Notes on a minibinder for a Vibrio GNAT acetyltransferase

The surface covered by this binder is mixed: a target helix rich in acidic residues, a neighboring stretch with exposed backbone along its strands, and a few aromatic and basic residues between them. The target is an acetyltransferase of the GNAT family from Vibrio, possibly one domain of a longer protein. Enzymes of this family move an acetyl group from acetyl-CoA to a substrate. The binder is a minibinder of 64 residues, with three helices and a long C-terminal loop.

Target sequence: MELVIPSMEQKSQFLDFYYDLADNDPDNADYYSLANESFSRYIKSLEDEEQGQNLRPQHVPCSHRWLCDSNSRIVGVIRIRHNISTPILEKFCGHIGYDIAPAYRNLGYATLMLGLGLKMASQLSIDSVLISADEDNFPSRKVIERNGGKLDTIVYSTEFESNIARYWIRT
Starting binder sequence: SVEEQYRRLRRFVFENGFPDPRIERALARFERSDDDDQRRRILRLLRKLIFGGVNDAPVPPYFR

Predicted complex (target, then binder):
């Protein structure tokens, strides 16, 4: 399995990821809906985010990667923010976000993908990665801890209306 | 409450100018929904779109 740069050649594989998400969590699938509406504009938007262009308010440059297996299936996506210079990112969201397709959850792929993402964070000169999960999201917290995450603090967020477990990982 | 959380997010969106069709659709879907579980899922989507999200794996009772 490897992280790949999103590209037009993977349209059908990414749409399979999108449909898996849409079937099992349709309200959250809308996060990726531009890919289904116009794949070329979706790819452009990811390229723009990586280059720091056309950023939404309070967002920072962000590298997007897809976890592909040996059969070219996309089992997950990972986002690596180049910095955490905004209050929301520094307090709560951190450097890394990820999603695993529902059909591939609980198979160790999130742990594998985060490990690969940490190598990429190191290449971006991020020596300490902040990554977080809801306090009660034990599967995600386990993924972070298996990658060497050290619990920093658990803090309540009015923005997320939840307690957030914040972890640091040295790359 | 779900309603109070929604009002705070909607106010944040309008005050900070988030011109994103996904946000507009999610706001509309929240207002049409009468299912509290669906409303909570829509709020999670809105936070992900607005703030970039916290790493939250879905915790469904069953995979669907």
């Amino acid at each position: 399995m490897e992280l790949v740069i999103p590209s037009m050649e993977q349209k059908s594989q990414f749409l399979d990821f999108y449909y898996d998400l849409a079937d099992n969590d349709p309200d959250n699938a809308d996060y990726y809906s531009l890919a289904n509406e116009s794949f070329s504009r979706y790819i452009k938007s990811l390229e723009d985010e990586e280059q720091g262009q056309n950023l939404r308010p309070q967002h920072v440059p962000c590298s997007h990667r897809w976890l592909c297996d040996s059969n070219s299936r996309i089992v997950g996506v990972i986002r690596i923010r180049h910095n955490i210079s905004t209050p929301i990112l520094e307090k709560f969201c951190g450097h890394i976000g990820y999603d695993i397709a529902p059909a591939y959850r609980n198979l160790g792929y999130a742990t594998l993908m985060l490990g690969l993402g940490l190598k990429m964070a190191s290449q971006l000169s991020i020596d300490s990665v902040l990554i977080s999960a809801d306090e009660d999201n034990f599967p995600s917290r386990k993924v972070i801890e298996r990658n060497g995450g050290k619990l920093d603090t658990i803090v309540y967020s009015t923005e997320f209306e939840s307690n957030i477990a914040r972890y640091w990982i040295r790359t | 409450s779900v309603e109070e959380q929604y009002r705070r997010l909607r106010r944040f969106v309008f005050e900070n100018g988030f011109p994103d069709p996904r946000i507009e659709r999610a706001l509309a879907r929240f207002e049409r929904s009468d299912d509290d579980d669906q409303r909570r899922r829509i709020l999670r989507l809105l936070r992900k779109l607005i703030f970039g999200g916290v790493n939250d794996a879905p915790v469904p009772p069953y995979f669907r």

Nobody measured binding here; every structure and every outcome below was computed by a structure prediction model.

In the starting model, binder helices 2 and 3 lay against the acidic part. Binder R25 paired with target D30 and E37, binder R29 and R41 with target D27, and binder K48 with target D99. Binder R22 and L45 rested on target Y31. At the other end, binder R8 paired with target E161, and binder R47 and F51 covered target F160. The binder loop from position 52 onward ran along target strand residues such as Y98 and S132. Each mutant below was built on the current lead, the best design so far.

The first mutant combined R to W at position 44, A to V at position 57 and V to P at position 59. This variant of the binder was predicted to gain a large amount of affinity, and it became the current lead. On helix 3, R44 had only brushed target N28, while W44 lay against it. In the loop, P59 gained contact with target D25, and V57 stayed at the edge of target N137 and S140. Nearby, binder K48 picked up a hydrogen bond to target N28. Broader nonpolar contact may have helped, but the three mutations came together and none can be credited alone.

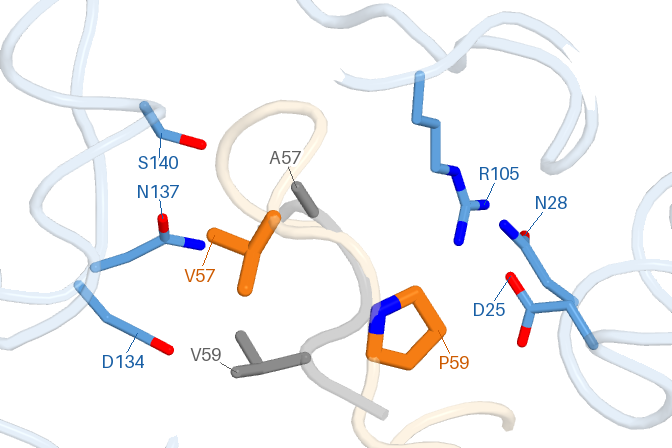
Binder mutations A57V and V59P near target D25, N28, R105, D134, N137 and S140, with the old side chains in gray, the new ones in orange and the target's residues in blue. Each close-up shows one of several predicted models, with close polar atoms joined by dashes; the text follows the consensus of the predictions, so the two can differ.

Quick pass on L to F at position 9: in the model it seemed to hurt binding, and the lead stayed. L9, on helix 1, had no steady contact with the target. F9 reached target F160, but binder R47 lost its hydrogen bond to the backbone of target E159 and its contact with target E161. The larger ring may have disturbed its neighbors, costing more than it brought.

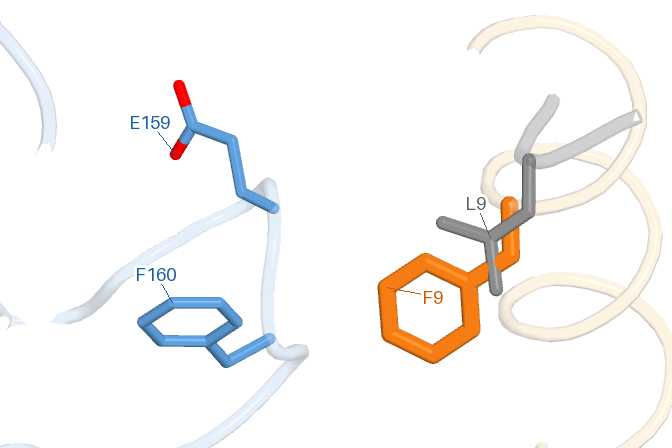
Binder mutation L9F near target E159 and F160.

The next mutant carried D to S at position 20, R to L at position 25 and W to Y at position 44. Binding to the target was what was examined, and the predicted result was a large loss relative to the current lead, which was kept. D20 had paired with target R56, and R25 with target E37, with a hydrogen bond to target S33 as well. Serine and leucine carry no charge, so both salt bridges were forfeited. The model settled on no reliable placement for this mutant, so the shares of the three mutations cannot be separated.

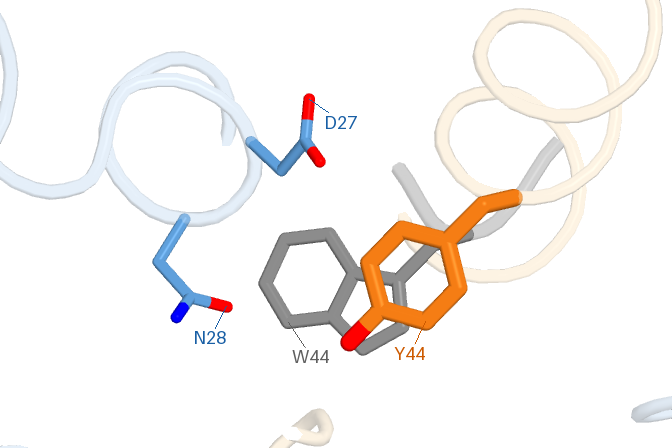
Binder mutation W44Y near target D27 and N28.

As long as R to W at position 22 was included, the binder was predicted to underperform the current lead by a wide margin, so the mutation was dropped. R22, on helix 2, lay on target Y31 and its side chain bonded to that residue's backbone, despite the like charge of target R56 nearby. Tryptophan offers a ring for packing but no charge and less hydrogen bonding, which may be why the predicted complex lost its definition.

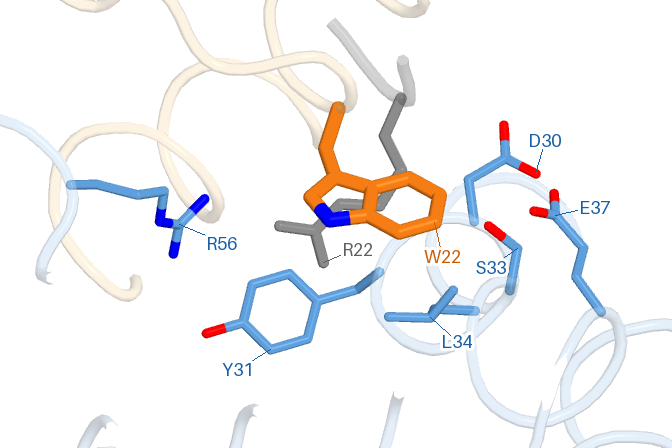
Binder mutation R22W near target D30, Y31, S33, L34, E37 and R56.

The variant with F to H at position 14, L to A at position 45 and V to S at position 57 was predicted to lose affinity, and the lead was retained. Position 14 made no steady target contact before or after. S57 did well on paper, touching target Y98 and D99 and hydrogen bonding to target R105 and the backbone of target I100. A45, however, gave up L45's contacts with target D30 and Y31, touching D27 instead. The smaller side chain at 45 is a plausible cost, though the mutations were not tested apart.

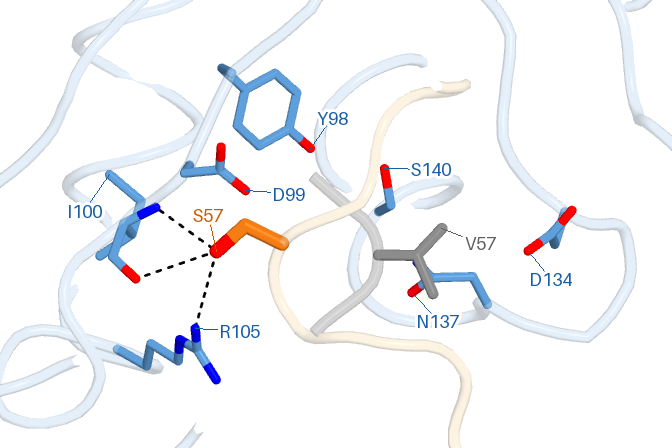
Binder mutation V57S near target Y98, D99, I100, R105, D134, N137 and S140.

Quick pass on R to W at position 47: it seemed to hurt binding badly in the prediction, and it was not kept. R47, on helix 3, had lain on target F160 and E161 while its side chain bonded to the backbone of target E159. Tryptophan could still pack, but it lacks the positive charge that suits an acidic neighborhood. No dependable arrangement of the mutant emerged.

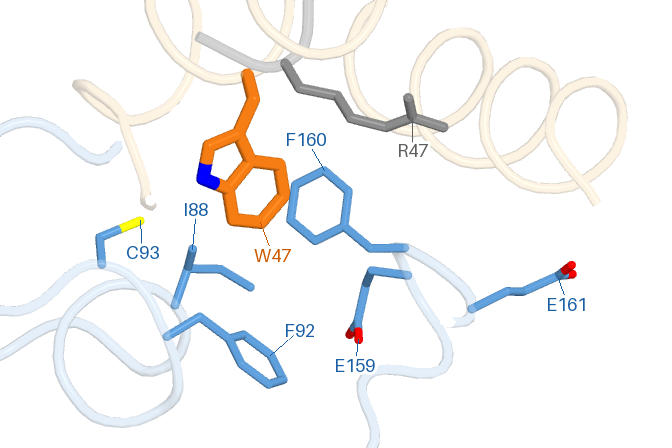
Binder mutation R47W near target I88, F92, C93, E159, F160 and E161.

Binding to the target was again what was examined for F to Y at position 12, and the predicted result was parity with the current lead, which stayed in place. This helix 1 residue only grazed target Q58, as phenylalanine and as tyrosine alike. Tyrosine keeps the aromatic ring and adds a hydroxyl, a small change at the rim.

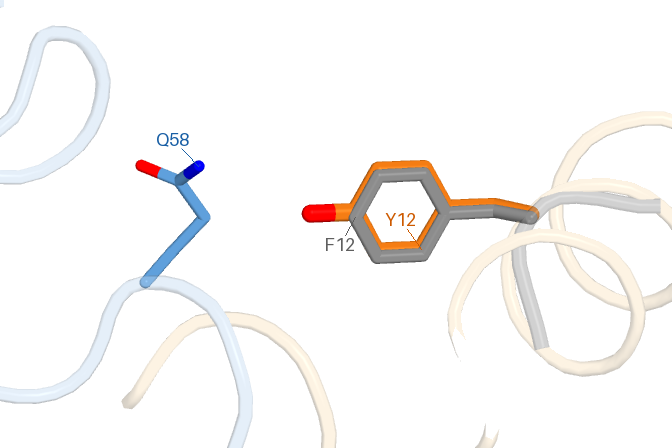
Binder mutation F12Y near target Q58.

As long as W to R at position 44 was included, the binder was predicted to underperform the current lead, so W44 stayed. This mutant isolated one of the earlier mutations by reversing it. R44 lost the steady contact with target N28, and binder L45 and R29 both let go of target D30, although binder R25 regained a salt bridge there. The broad ring of tryptophan appears to serve this spot better than arginine's charge does.

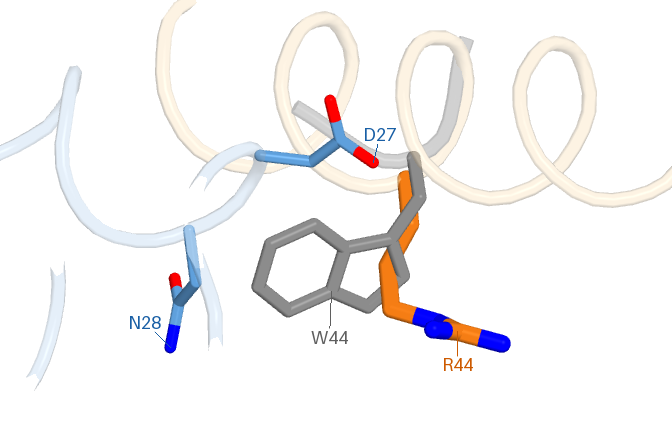
Binder mutation W44R near target D27 and N28.

The variant with I to L at position 42, W to R at position 44 and G to S at position 53 was predicted to lose a great deal of affinity, and the lead was unchanged. L42 gained contact with target D27, and S53 gained hydrogen bonds to target R79 and, through its backbone, R81. R44 again lost target N28. W to R alone had given a milder predicted loss, so the other two mutations may have added to the harm, but which one did is unknown.

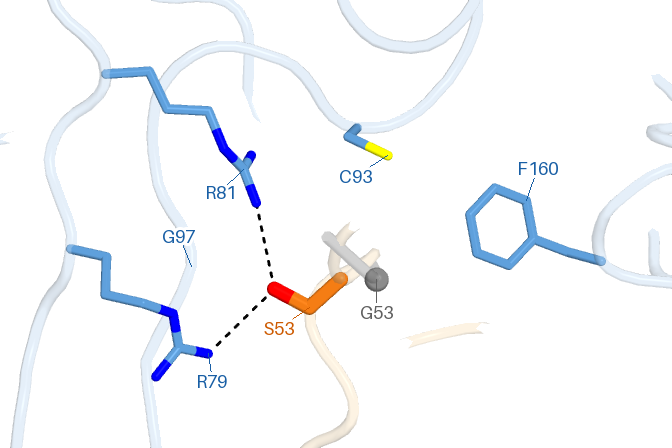
Binder mutation G53S near target R79, R81, C93, G97 and F160.

Quick pass on G to R at position 17: the model called it binding-neutral, and it was not carried forward. The residue sits in the loop after helix 1 and had no steady target contact in either form. An added charge that meets nothing on the target would be expected to matter little.

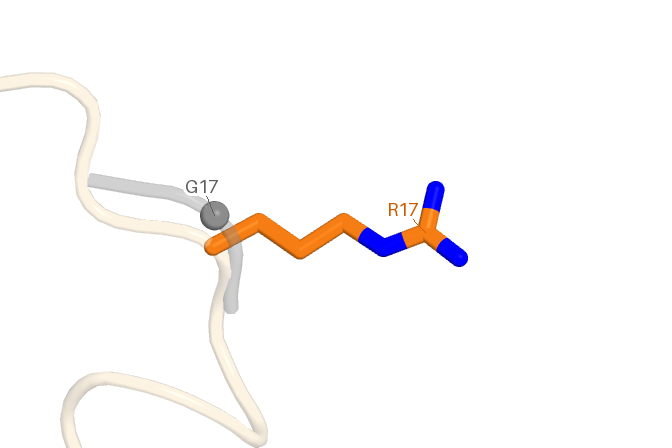
Binder mutation G17R, with no target residue close enough to be drawn.

Binding to the target was examined next for N to A at position 55, and the predicted result was a gain over the current lead. A55 was therefore carried forward. This loop residue kept its contacts with target Y98 and I131 and its backbone-to-backbone hydrogen bond with target S132. Only the side chain's own bond to the S132 backbone was lost. A small nonpolar side chain may suit this spot better than a polar one that must be kept satisfied.

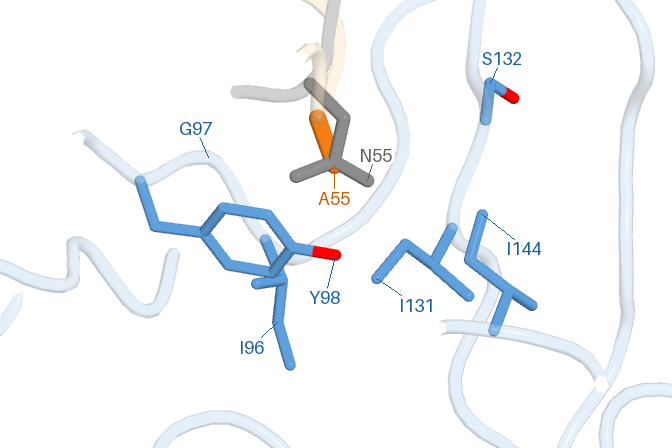
Binder mutation N55A near target I96, G97, Y98, I131, S132 and I144.

As long as K to R at position 48 was included, the binder was predicted to underperform the current lead by a wide margin, and K48 was kept. Both side chains bonded to target N28, lay on target Y31, paired with target D99 and sat near the like charge of target R79. The contacts therefore do not explain the drop. Arginine is bulkier than lysine, but the model shows no clear penalty for it.

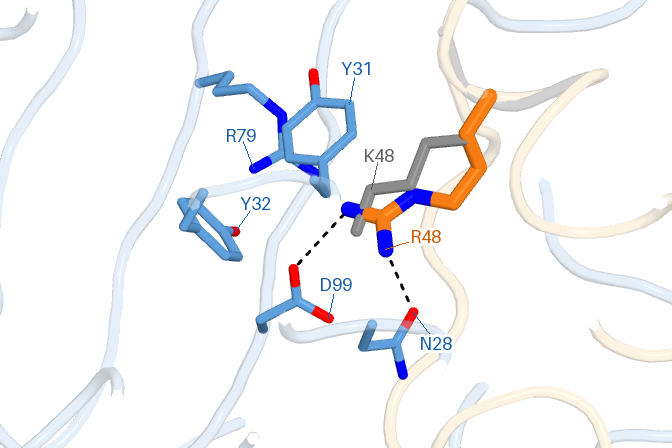
Binder mutation K48R near target N28, Y31, Y32, R79 and D99.

The A to G variant at position 55 was predicted to lose much affinity, so A55 remained. G55 held the backbone bond with target S132 and added one to target S140, but it no longer packed on target Y98 and I131. Farther off, binder R47 lost its contacts with target E159 and E161. Glycine has no side chain to pack and makes a loop more flexible, which may account for the loss.

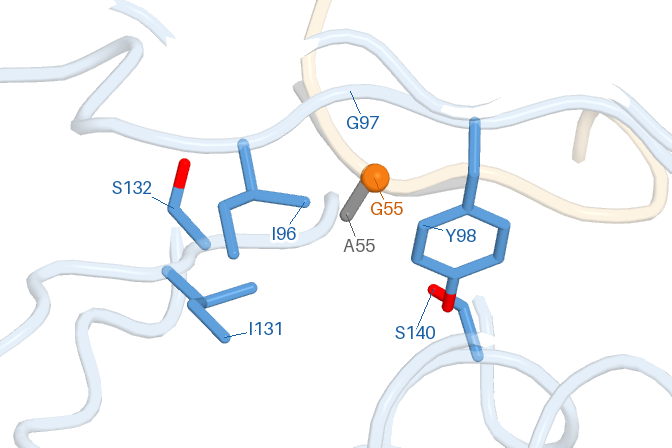
Binder mutation A55G near target I96, G97, Y98, I131, S132 and S140.

Quick pass on R to D at position 22: in the model it seemed to hurt binding severely, and the lead stood. Aspartate removed the like charge near target R56, yet it is short and placed a negative charge beside an acidic helix. R22's contact and hydrogen bond with target Y31 had no reliable replacement, since the mutant's placement was uncertain.

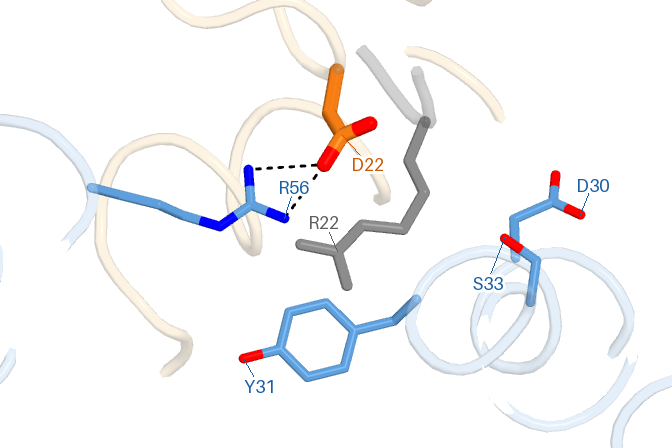
Binder mutation R22D near target D30, Y31, S33 and R56.

Binding to the target was examined for F to L at position 12, and the predicted result was a loss relative to the current lead, which was retained. L12 gave up even the slight touch on target Q58, while binder R25 gained a salt bridge with target D30. Since tyrosine had been tolerated here, an aromatic ring seems to be preferred, though so faint a contact explains little.

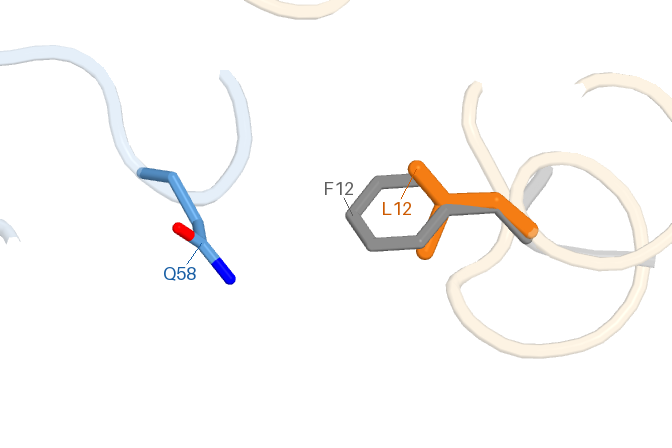
Binder mutation F12L near target Q58.

As long as D to V at position 56 was included, the binder was predicted to fall far behind the current lead, so D56 was kept. The side chain of D56 had bonded to target N137 and to the backbone of target D134, in spite of the like charge of D134. V56 only skimmed target Y98, N137 and S140. Valine cannot replace those hydrogen bonds, and losing them probably outweighed any relief from repulsion.

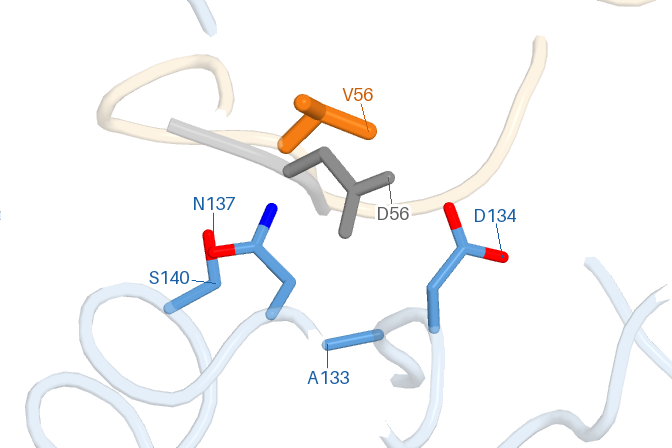
Binder mutation D56V near target A133, D134, N137 and S140.

The V to A variant at position 54 was predicted to lose a great deal of affinity, and the lead did not change. V54 had packed on target S132, A133 and I164, but A54 made only glancing contacts. Binder W44 also came away from target N28, and L45 from target D30. The smaller side chain probably left this nonpolar spot underfilled.

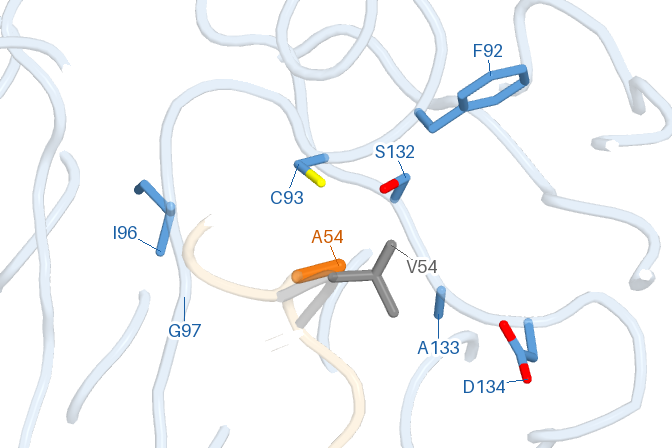
Binder mutation V54A near target F92, C93, I96, G97, S132, A133 and D134.

Quick pass on G to Y at position 53: it seemed to hurt binding greatly in the prediction, and G53 stayed. Glycine's backbone had bonded to target R81 in a loop running close to the target. A tyrosine ring is probably too large to fit there, and the model gave no trustworthy placement.

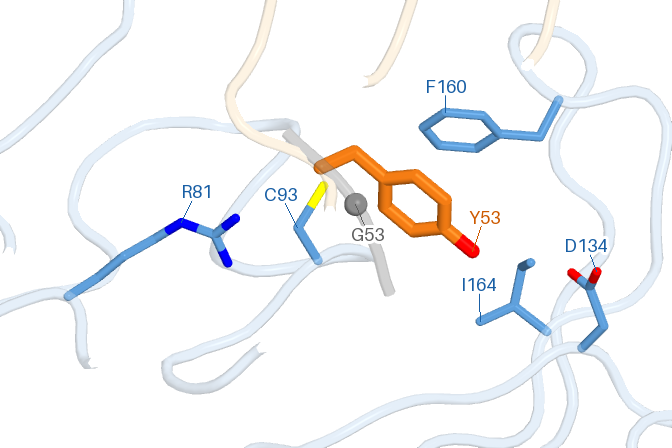
Binder mutation G53Y near target R81, C93, D134, F160 and I164.

Another mutant joined N to S at position 16, K to E at position 48 and P to E at position 58. Binding to the target was examined, and the predicted result was a large loss relative to the current lead, which was left as it was. N16 had only skirted target P57 and Q58, K48 had paired with target D99, and P58 had made a backbone hydrogen bond to target N137. E48 would set a negative charge near D99, a likely source of trouble. With no dependable pose and three mutations at once, the blame cannot be divided.

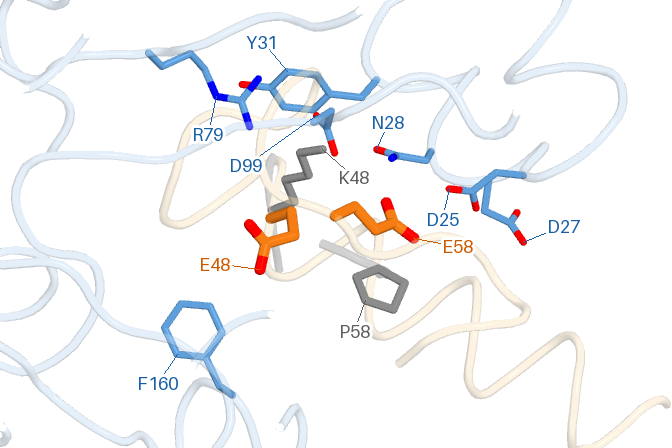
Binder mutations K48E and P58E, laid onto the earlier design's pose, near target D25, D27, N28, Y31, R79, D99 and F160.

The best design overall was therefore the starting binder with W44, A55, V57 and P59, predicted to bind far better than the start.

Final binder sequence: SVEEQYRRLRRFVFENGFPDPRIERALARFERSDDDDQRRRILWLLRKLIFGGVADVPPPPYFR

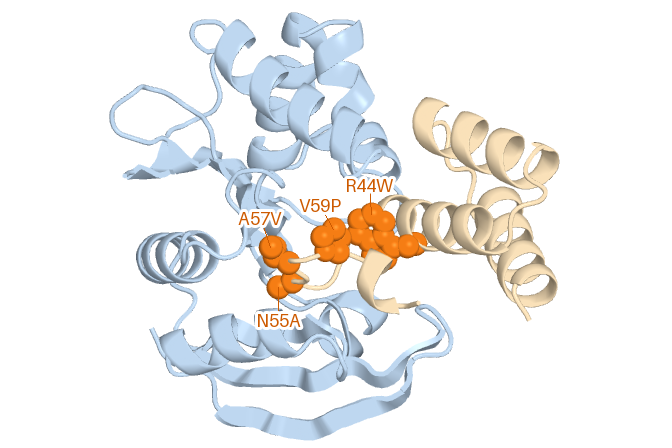
The whole final complex, with the target in pale blue, the binder in pale orange and the side chains that differ from the start as orange spheres.

What does this target want from a binder? Along its acidic helix, the predictions favor arginine at binder position 22, where both tryptophan and aspartate failed in the model. They favor lysine at 48, where even arginine scored poorly for reasons the contacts do not show. Tryptophan is preferred to arginine at 44, beside target N28. Keeping leucine at 45, arginine at 25 and aspartate at 20 looks prudent, but those positions were changed only in company. Near target E159 to E161, the predictions favor arginine at 47 over tryptophan.

The binder loop asks for close fitting. Valine is favored over alanine at 54, alanine over both asparagine and glycine at 55, and aspartate over valine at 56, where hydrogen bonds to the target matter. Glycine at 53 is the safer choice: tyrosine was predicted to do badly, and serine was seen only in a losing combination. Valine at 57 and proline at 59 arrived in a favorable group, so their separate worth is unproven. At the rim, position 12 accepts phenylalanine or tyrosine better than leucine, and position 17 tolerates change. The predictions advise against putting bulk where the loop runs close, trimming side chains that fill nonpolar spots, and giving up charges or hydrogen bonds that the target already answers. They also warn that a new contact, such as that of F9, does not by itself make a better binder.